User: The target is a bacterial virulence protein: MNRGVITISESGTVSIPTDTVWMTMQEIADMYNVFGCYVRKAVKAIFKDGILKEQGVRRHVRKNDRISYDVYSLELVIAVAFRINSIESRAFREFIMQAIIKKQTNRPKLVCLWSKNIMV

The starting antibody Fv, numbered sequentially along each chain: VH: QVQLQESGPELVKPGASVKISCKASGYTFTDHFMSWVKQSNGKSLEWIGIINPDDGDTNYNQKFKGKATLTVDQASSTAYMQLNSLTSEDSAVYYCVRNLPHRKSLEYWGQGTTLTVSS VL: DIVLTQSPSSIYASLGERVTLTCKASQDIETGLNWFQQKPGKSPKTLIYRTSNLADGVPSRFSGGGSGQDYSLTISSLEFEDIGIYYCLQNYGDTLTFGGGTRLEIK

The predicted pose of the binder on its target:
């Protein structure tokens, strides 16, 4: 499966892939710099609360006879960012908000990253 | 220097409770999650749970729900684990461990607190 | 819970020898495996994170590998300071779990 993975560097730089985002639980945990238990707890709550339907945001990938895993859509990745408290999850929330503001205006460029070149 | 200083050894009776402390220094306390680990003589290590010191959000090993309660005091940069309803099976060395989720590992360990539960 | 089975339980090897420890998971853990070393009387120390990444200050003679359910730690040339117990840990599941450990001793 050819799929995109978002990463956030130690400096807070968000890397957006060109392929459609589908991420494993582990990749989401790496992105937000938390152990998988925090991501799994967030995902369970998202589905329990009915915010997102599993059918629309979760896919099962079969790598071979013995190995399969689940991947989650960008929508789920974003929803998790609002349920986890890490430096990286806050950085991604800020990144999303700045991307929305930038798309709606043709104002002089503001740095969208929250690291050393932002906070205007 | 990152340092985790645990409270001293405890000798307690069955049925009692104990609260083990872990004072952190050398880093920003709220930036790193804290795990607690049990090491029993002749047995492998057991992860008890983890706490985010920034907001107090916890995740427990199901085996230790009701047995262990994790808390923090940000003002003193101290993590706590309370163990309830002690039995001889709770006798072990207990570690606080600073998590490095970026590396997906337990990296800086306290010196360990020996707990002995005897009648 | 995800069970980690370490083998062998003990290794008795000569200085300079290549040593390989294994850790088998009861399910696919997507490279979410770490290795620790515990020397006598000391707290554990991280050697390898995410299967193959050396922790800071760990000698290059240590290496890790594997995928799916099967993981290994290799010491390319055993040294005296490598005596201790080696544990694997998985952080893929809701509950972090450790292997039972492999004791490494020098002849």
């Amino acid at each position: 499966m050819n799929r995109g993975v978002i990463t956030i560097s130690e400096s807070g730089t968000v890397s957006i892939p060109t392929d459609t985002v589908w991420m494993t639980m582990q990749e989401i945990a790496d992105m937000y710099n938390v152990f998988g238990c925090y991501v799994r707890k967030a995902v369970k709550a998202i589905f329990k609360d009915g915010i997102l339907k599993e059918q629309g945001v979760r896919r099962h990938v079969r790598k071979n006879d013995r190995i399969s895993y689940d991947v989650y859509s960008l929508e789920l990745v974003i929803a998790v960012a609002f349920r986890i408290n890490s430096i990286e999850s806050r950085a991604f929330r800020e990144f999303i908000m700045q991307a929305i503001i930038k798309k709606q205006t043709n104002r002089p460029k503001l740095v969208c990253l929250w690291s050393k070149n932002i906070m205007v | 220097q990152v340092q985790l200083q645990e409270s001293g050894p405890e000798l307690v009776k069955p049925g009692a409770s104990v609260k083990i402390s872990c004072k952190a220094s050398g880093y920003t306390f709220t930036d790193h999650f804290m795990s607690w680990v049990k090491q029993s003589n002749g047995k492998s290590l057991e992860w008890i749970g983890i706490i985010n010191p920034d907001d107090g959000d916890t995740n427990y090993n199901q085996k230790f729900k009701g047995k262990a309660t994790l808390t923090v005091d940000q003002a003193s940069s101290t993590a706590y684990m309370q163990l309830n309803s002690l039995t001889s099976e709770d006798s072990a060395v207990y570690y606080c461990v600073r998590n490095l989720p970026h590396r997906k590992s337990l990296e800086y360990w306290g010196q360990g607190t020996t707990l002995t539960v005897s009648s | 819970d995800i069970v980690l089975t370490q083998s062998p339980s003990s290794i008795y090897a000569s200085l300079g020898e290549r040593v390989t420890l294994t850790c088998k998971a009861s399910q696919d853990i997507e490279t979410g495996l770490n290795w620790f070393q515990q020397k006598p009387g000391k707290s554990p120390k991280t050697l390898i994170y995410r299967t193959s990444n050396l922790a800071d200050g760990v000698p290059s003679r240590f290496s890790g590998g594997g995928s799916g359910q099967d993981y290994s730690l290799t010491i390319s040339s055993l040294e005296f300071e490598d005596i201790g117990i080696y544990y694997c840990l998985q952080n893929y599941g809701d509950t972090l779990t450790f292997g039972g450990g492999t004791r490494l001793e020098i002849k």

All structures and binding effects discussed here come from prediction rather than measurement.

Can you tell me whether heavy F33L improves or worsens binding?

Model: It greatly worsens predicted binding. In CDR-H1, heavy F33 rests against target V34 and Y38, whereas the leucine mutant has no reliable pose. A broad aromatic ring probably fills this spot better. The starting design remains the incumbent, the best so far.

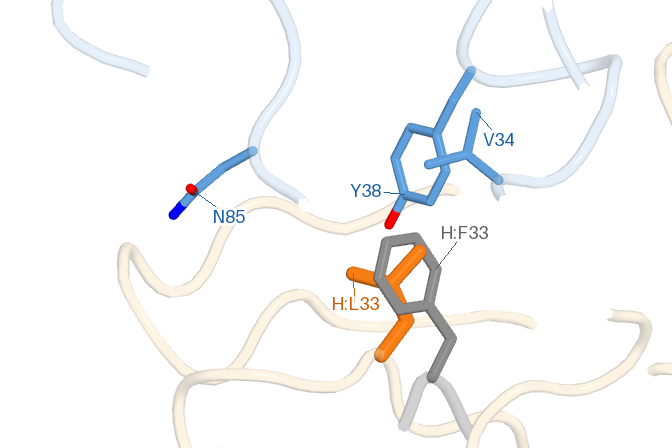
Heavy F33L near target V34, Y38 and N85, with the old side chain gray, the new one orange and target residues blue. Dashes in these pictures mark polar contacts in a single prediction; the text goes by what most predictions agree on, which may be fewer bonds.

User: Would the antibody bind better or worse after light E30I?

Model: Neither; predicted binding is similar. This CDR-L1 glutamate only grazes target Q26, and isoleucine finds no lasting contact, so little seems at stake. The incumbent stays.

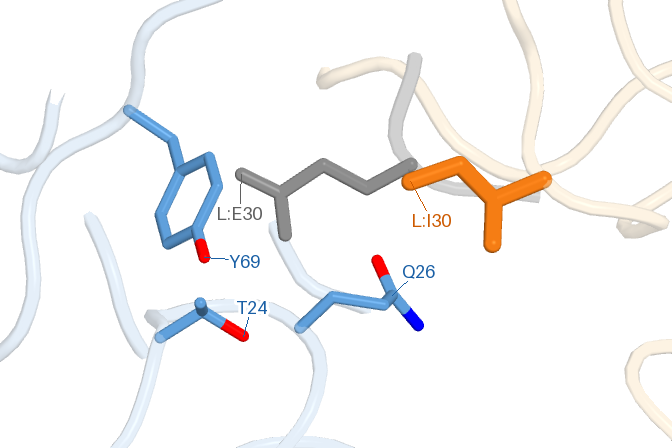
Light E30I near target T24, Q26 and Y69.

User: What does light E30G/Y92K do to affinity?

Model: It lowers predicted affinity, and the pair is dropped. In the incumbent, light E30 brushes target Q26 and the backbone of Y92, in CDR-L3, hydrogen-bonds to target R40. The mutant cannot be placed reliably. Lysine might repel that arginine, or glycine loosen CDR-L1, but neither effect is isolated.

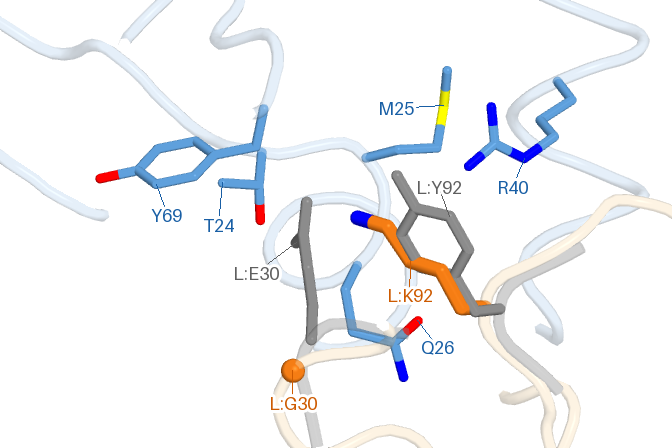
Light E30G/Y92K laid onto the earlier pose, near target T24, M25, Q26, R40 and Y69.

User: What's the verdict on light E30D?

Model: Neutral, with predicted binding about unchanged. The shorter acid skims target T24 and Q26, much as glutamate skimmed Q26. Like isoleucine, it suggests a tolerant edge position. Glutamate stays.

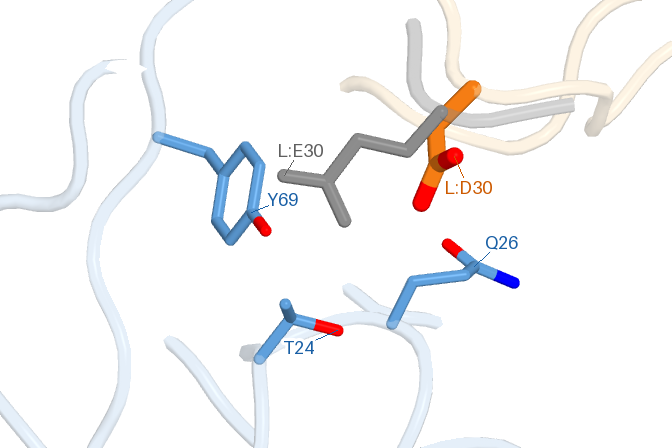
Light E30D near target T24, Q26 and Y69.

User: Would heavy I50T/D57G outcompete the incumbent?

Model: No, it is predicted to lose badly. In CDR-H2, heavy I50 lies against target F35 and Y38. Heavy D57 also lies against Y38, hydrogen-bonds to it through the backbone, and forms a salt bridge with target K41. The mutant has no dependable pose. It sheds both hydrophobic bulk and a charge, and either could be responsible.

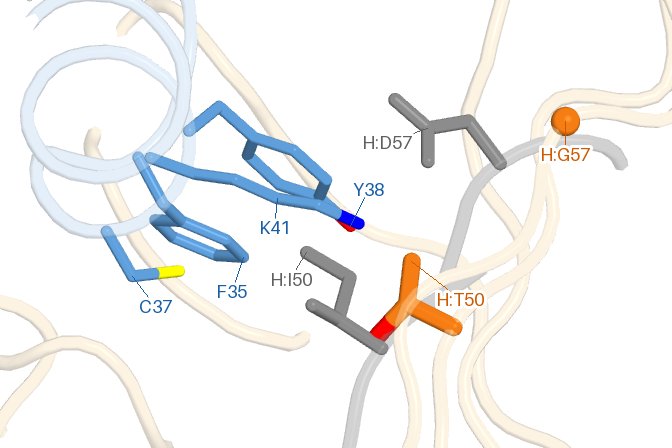
Heavy I50T/D57G near target F35, C37, Y38 and K41.

User: Does heavy N59A improve or worsen binding?

Model: It worsens predicted binding, so the incumbent holds. This CDR-H2 asparagine sits against target C37 and Y38, which alanine scarcely reaches. A methyl group appears too small for the space.

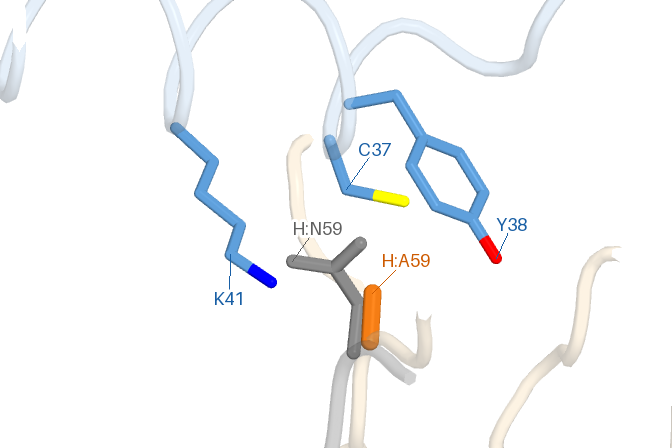
Heavy N59A near target C37, Y38 and K41.

User: Would binding be better or worse after heavy N59V/light Y92G?

Model: Better, by prediction, and this mutant becomes the incumbent. Valine keeps the packing against target C37 and Y38. The backbone hydrogen bond at light 92 switches from target R40 to Q26, and light E30 and T31 settle against Q26, while heavy H102 leaves target E10. Removing the tyrosine may let the light chain approach more closely, though neither substitution can be credited alone.

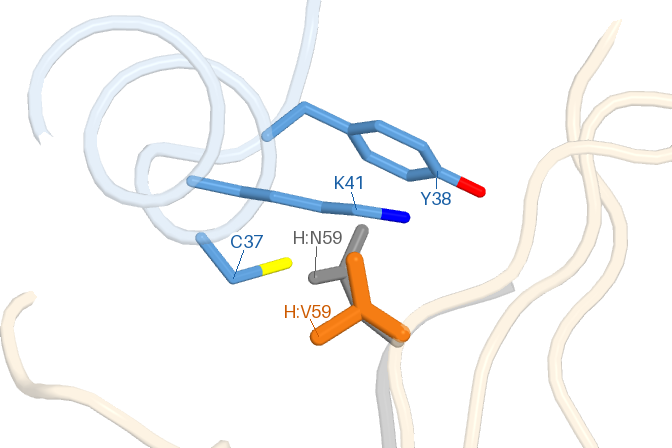
Heavy N59V near target C37, Y38 and K41.

User: What does heavy D57Y/light N91L do to affinity?

Model: Predicted affinity falls sharply, with no trustworthy pose, and both are discarded. Tyrosine removes the acid that pairs with target K41 and adds bulk beside Y38. Leucine replaces a polar CDR-L3 residue lying against target F35. Both mutants lacking heavy D57 fare badly, which hints that it matters, but each carries another substitution.

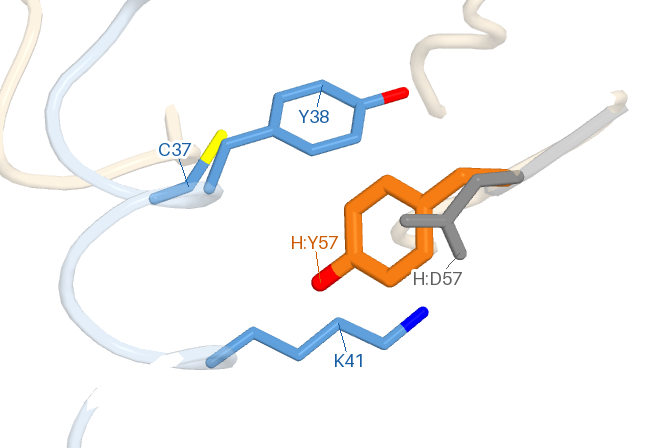
Heavy D57Y laid onto the earlier pose, near target C37, Y38 and K41.

User: What's the verdict on heavy P101F?

Model: Unfavourable, with weaker predicted binding. This CDR-H3 proline nestles against target N33, V34 and F35, while phenylalanine only brushes Q26 and F35. Heavy L100 and H102 gain packing, but heavy N99 and L106 leave F35, and H102 loses its backbone hydrogen bond to N33. Proline probably holds the loop in shape, and it stays.

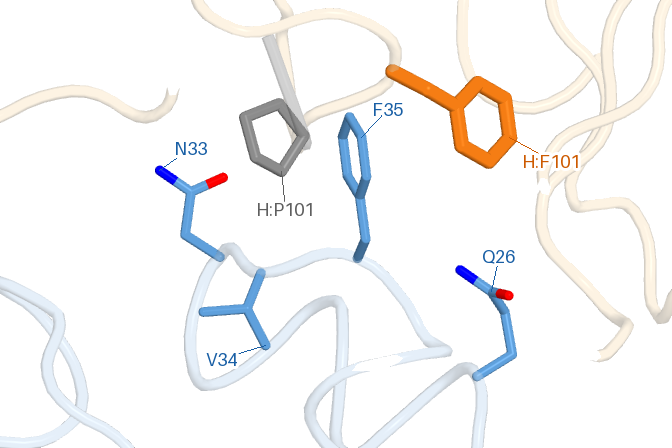
Heavy P101F near target Q26, N33, V34 and F35.

User: Would heavy V59L/light L96F outcompete the incumbent?

Model: No, it is predicted to fall far behind. Heavy L59 keeps target C37 and Y38 and also reaches K41, while light 96, in CDR-L3, still meets target F35. However, heavy I50 loses a backbone hydrogen bond to Y38, and heavy L106 loses F35. The added bulk may displace neighbours, but this pair cannot show which substitution is responsible.

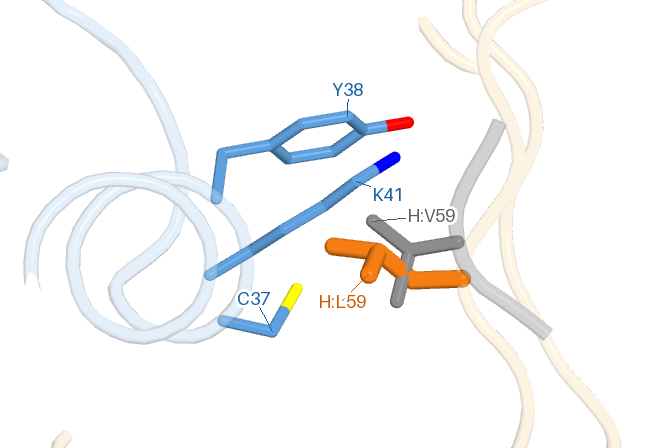
Heavy V59L near target C37, Y38 and K41.

User: Does light L96F alone improve or worsen binding?

Model: It improves predicted binding and joins the incumbent. Phenylalanine takes over leucine's contact with target F35, plausibly with a closer ring-to-ring fit, even though heavy L106 again loses F35. This points to heavy V59L, alone or in combination, as the previous mutant's problem.

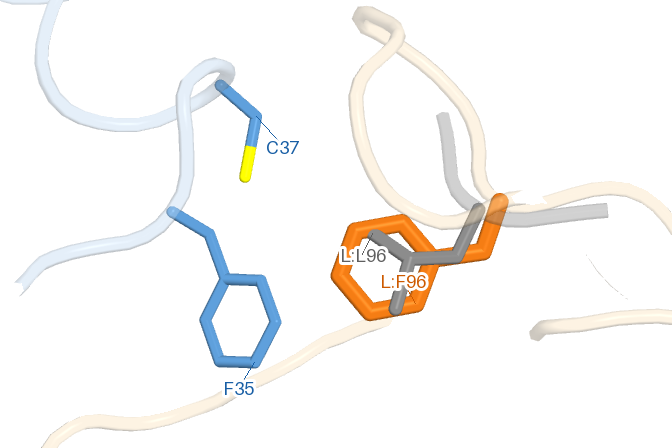
Light L96F near target F35 and C37.

User: Would the antibody bind better or worse after heavy N52Y?

Model: Far worse, the prediction says, so asparagine stays. In CDR-H2, it makes a backbone hydrogen bond with target Y38 and another hydrogen bond to the backbone of target N85. With tyrosine, no convincing pose emerges. The ring is probably too large for this polar niche.

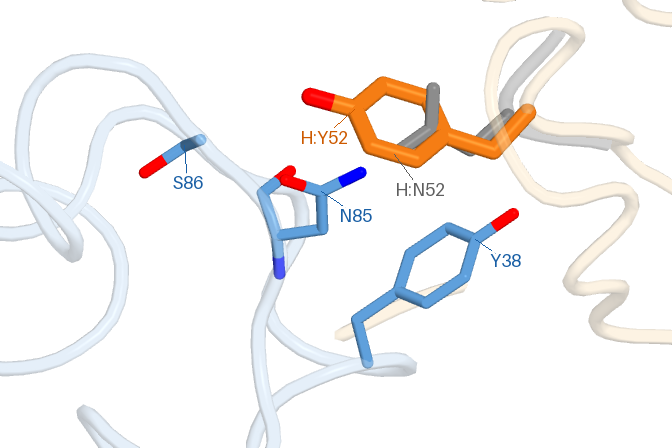
Heavy N52Y laid onto the earlier pose, near target Y38, N85 and S86.

User: What does heavy F33K do to affinity?

Model: It lowers predicted affinity and is set aside. The packing against target V34 and Y38 disappears, and the antibody adopts a different pose in which lysine just grazes target N33. Together with the leucine result, this suggests the site favours a ring.

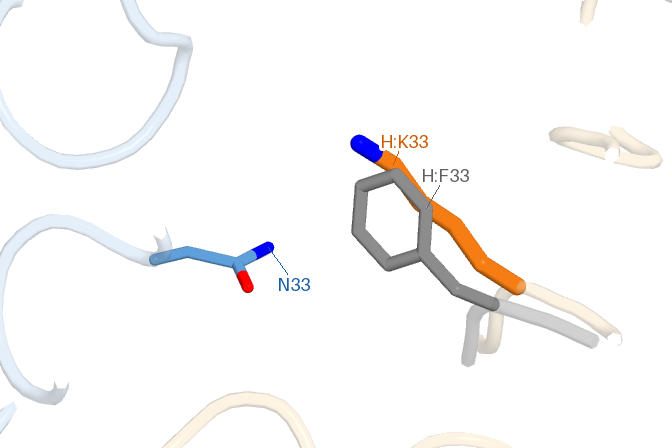
Heavy F33K near target N33, with the old binder laid onto the new pose.

User: What's the verdict on light N91H?

Model: Favourable: predicted binding improves, making this the incumbent. Like asparagine, histidine lies against target F35, but it offers a ring while remaining polar. Heavy K104 gains packing against target A29, V34 and F35. These changes apparently outweigh the lost links from heavy N52 to target N85, heavy D54 to target R90, and heavy P101 to target V34.

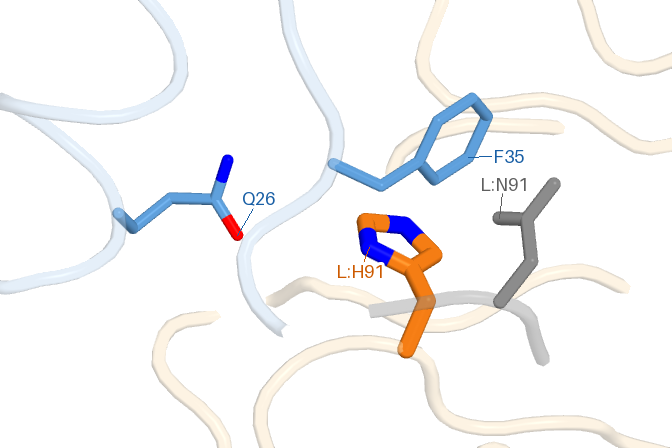
Light N91H near target Q26 and F35.

User: Would heavy I51V/P101L outcompete the incumbent?

Model: No, it is expected to lose heavily. Heavy 51, in CDR-H2, hardly reaches target Y38 with either side chain. Leucine extends proline's contact from target N33 to V34 and F35, but heavy F33 loses V34, heavy K104 loses target A29, and heavy H102 loses its backbone hydrogen bond to N33. That bond also vanishes with P101F, so losing proline is the likelier cause, though I51V is not cleared.

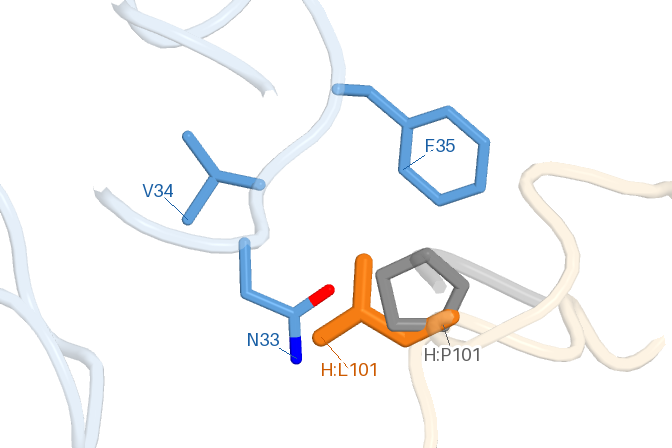
Heavy P101L near target N33, V34 and F35.

User: Does heavy V59N/L100N improve or worsen binding?

Model: Neither; the prediction looks neutral, and the incumbent stands. Heavy N59 covers target C37 and Y38 and adds K41, while heavy 100, in CDR-H3, only skims target F35 either way. Heavy H102 trades its backbone hydrogen bond for other contacts with target N33, and light D28 gains target I67. Heavy P101 loses N33, and heavy K104 loses target V34. Asparagine and valine both seem acceptable at heavy 59, unless the substitutions offset each other.

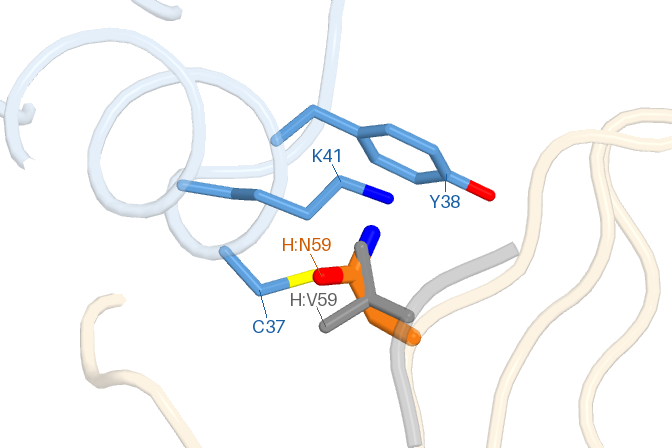
Heavy V59N near target C37, Y38 and K41.

User: Which design is best overall?

Model: The one carrying heavy N59V and light N91H/Y92G/L96F. It has a confidently modelled interface and is predicted to bind far better than the start.

Its sequence is: VH: QVQLQESGPELVKPGASVKISCKASGYTFTDHFMSWVKQSNGKSLEWIGIINPDDGDTVYNQKFKGKATLTVDQASSTAYMQLNSLTSEDSAVYYCVRNLPHRKSLEYWGQGTTLTVSS VL: DIVLTQSPSSIYASLGERVTLTCKASQDIETGLNWFQQKPGKSPKTLIYRTSNLADGVPSRFSGGGSGQDYSLTISSLEFEDIGIYYCLQHGGDTFTFGGGTRLEIK

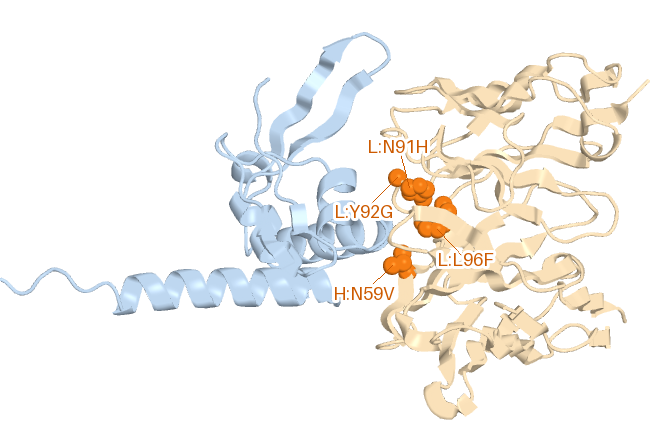
The final complex, with the target pale blue, the binder pale orange and side chains that differ from the start as orange spheres.

User: What does this target want from a binder?

Model: The predictions favour close packing around target F35 and Y38. Rings suit heavy 33, which touches both, and light 91 and 96, where histidine and phenylalanine meet F35. Heavy I50 adds hydrophobic cover. Heavy 59 does best with a compact side chain such as valine or asparagine, with alanine apparently too small and leucine probably too large.

They also favour proline at heavy 101, beside target N33, and the small, polar asparagine at heavy 52. Glycine works at light 92, though it is only tried alongside another substitution, and light 30 appears tolerant.

Around this core, the model pairs heavy D57 with target K41, light D94 with target K44, and heavy K104 and light R50 with target D30, although no single substitution tests these salt bridges.

The predictions argue against removing the ring at heavy 33, adding bulk at heavy 52 or 101 and, less certainly, giving up heavy I50 or the acid at heavy 57.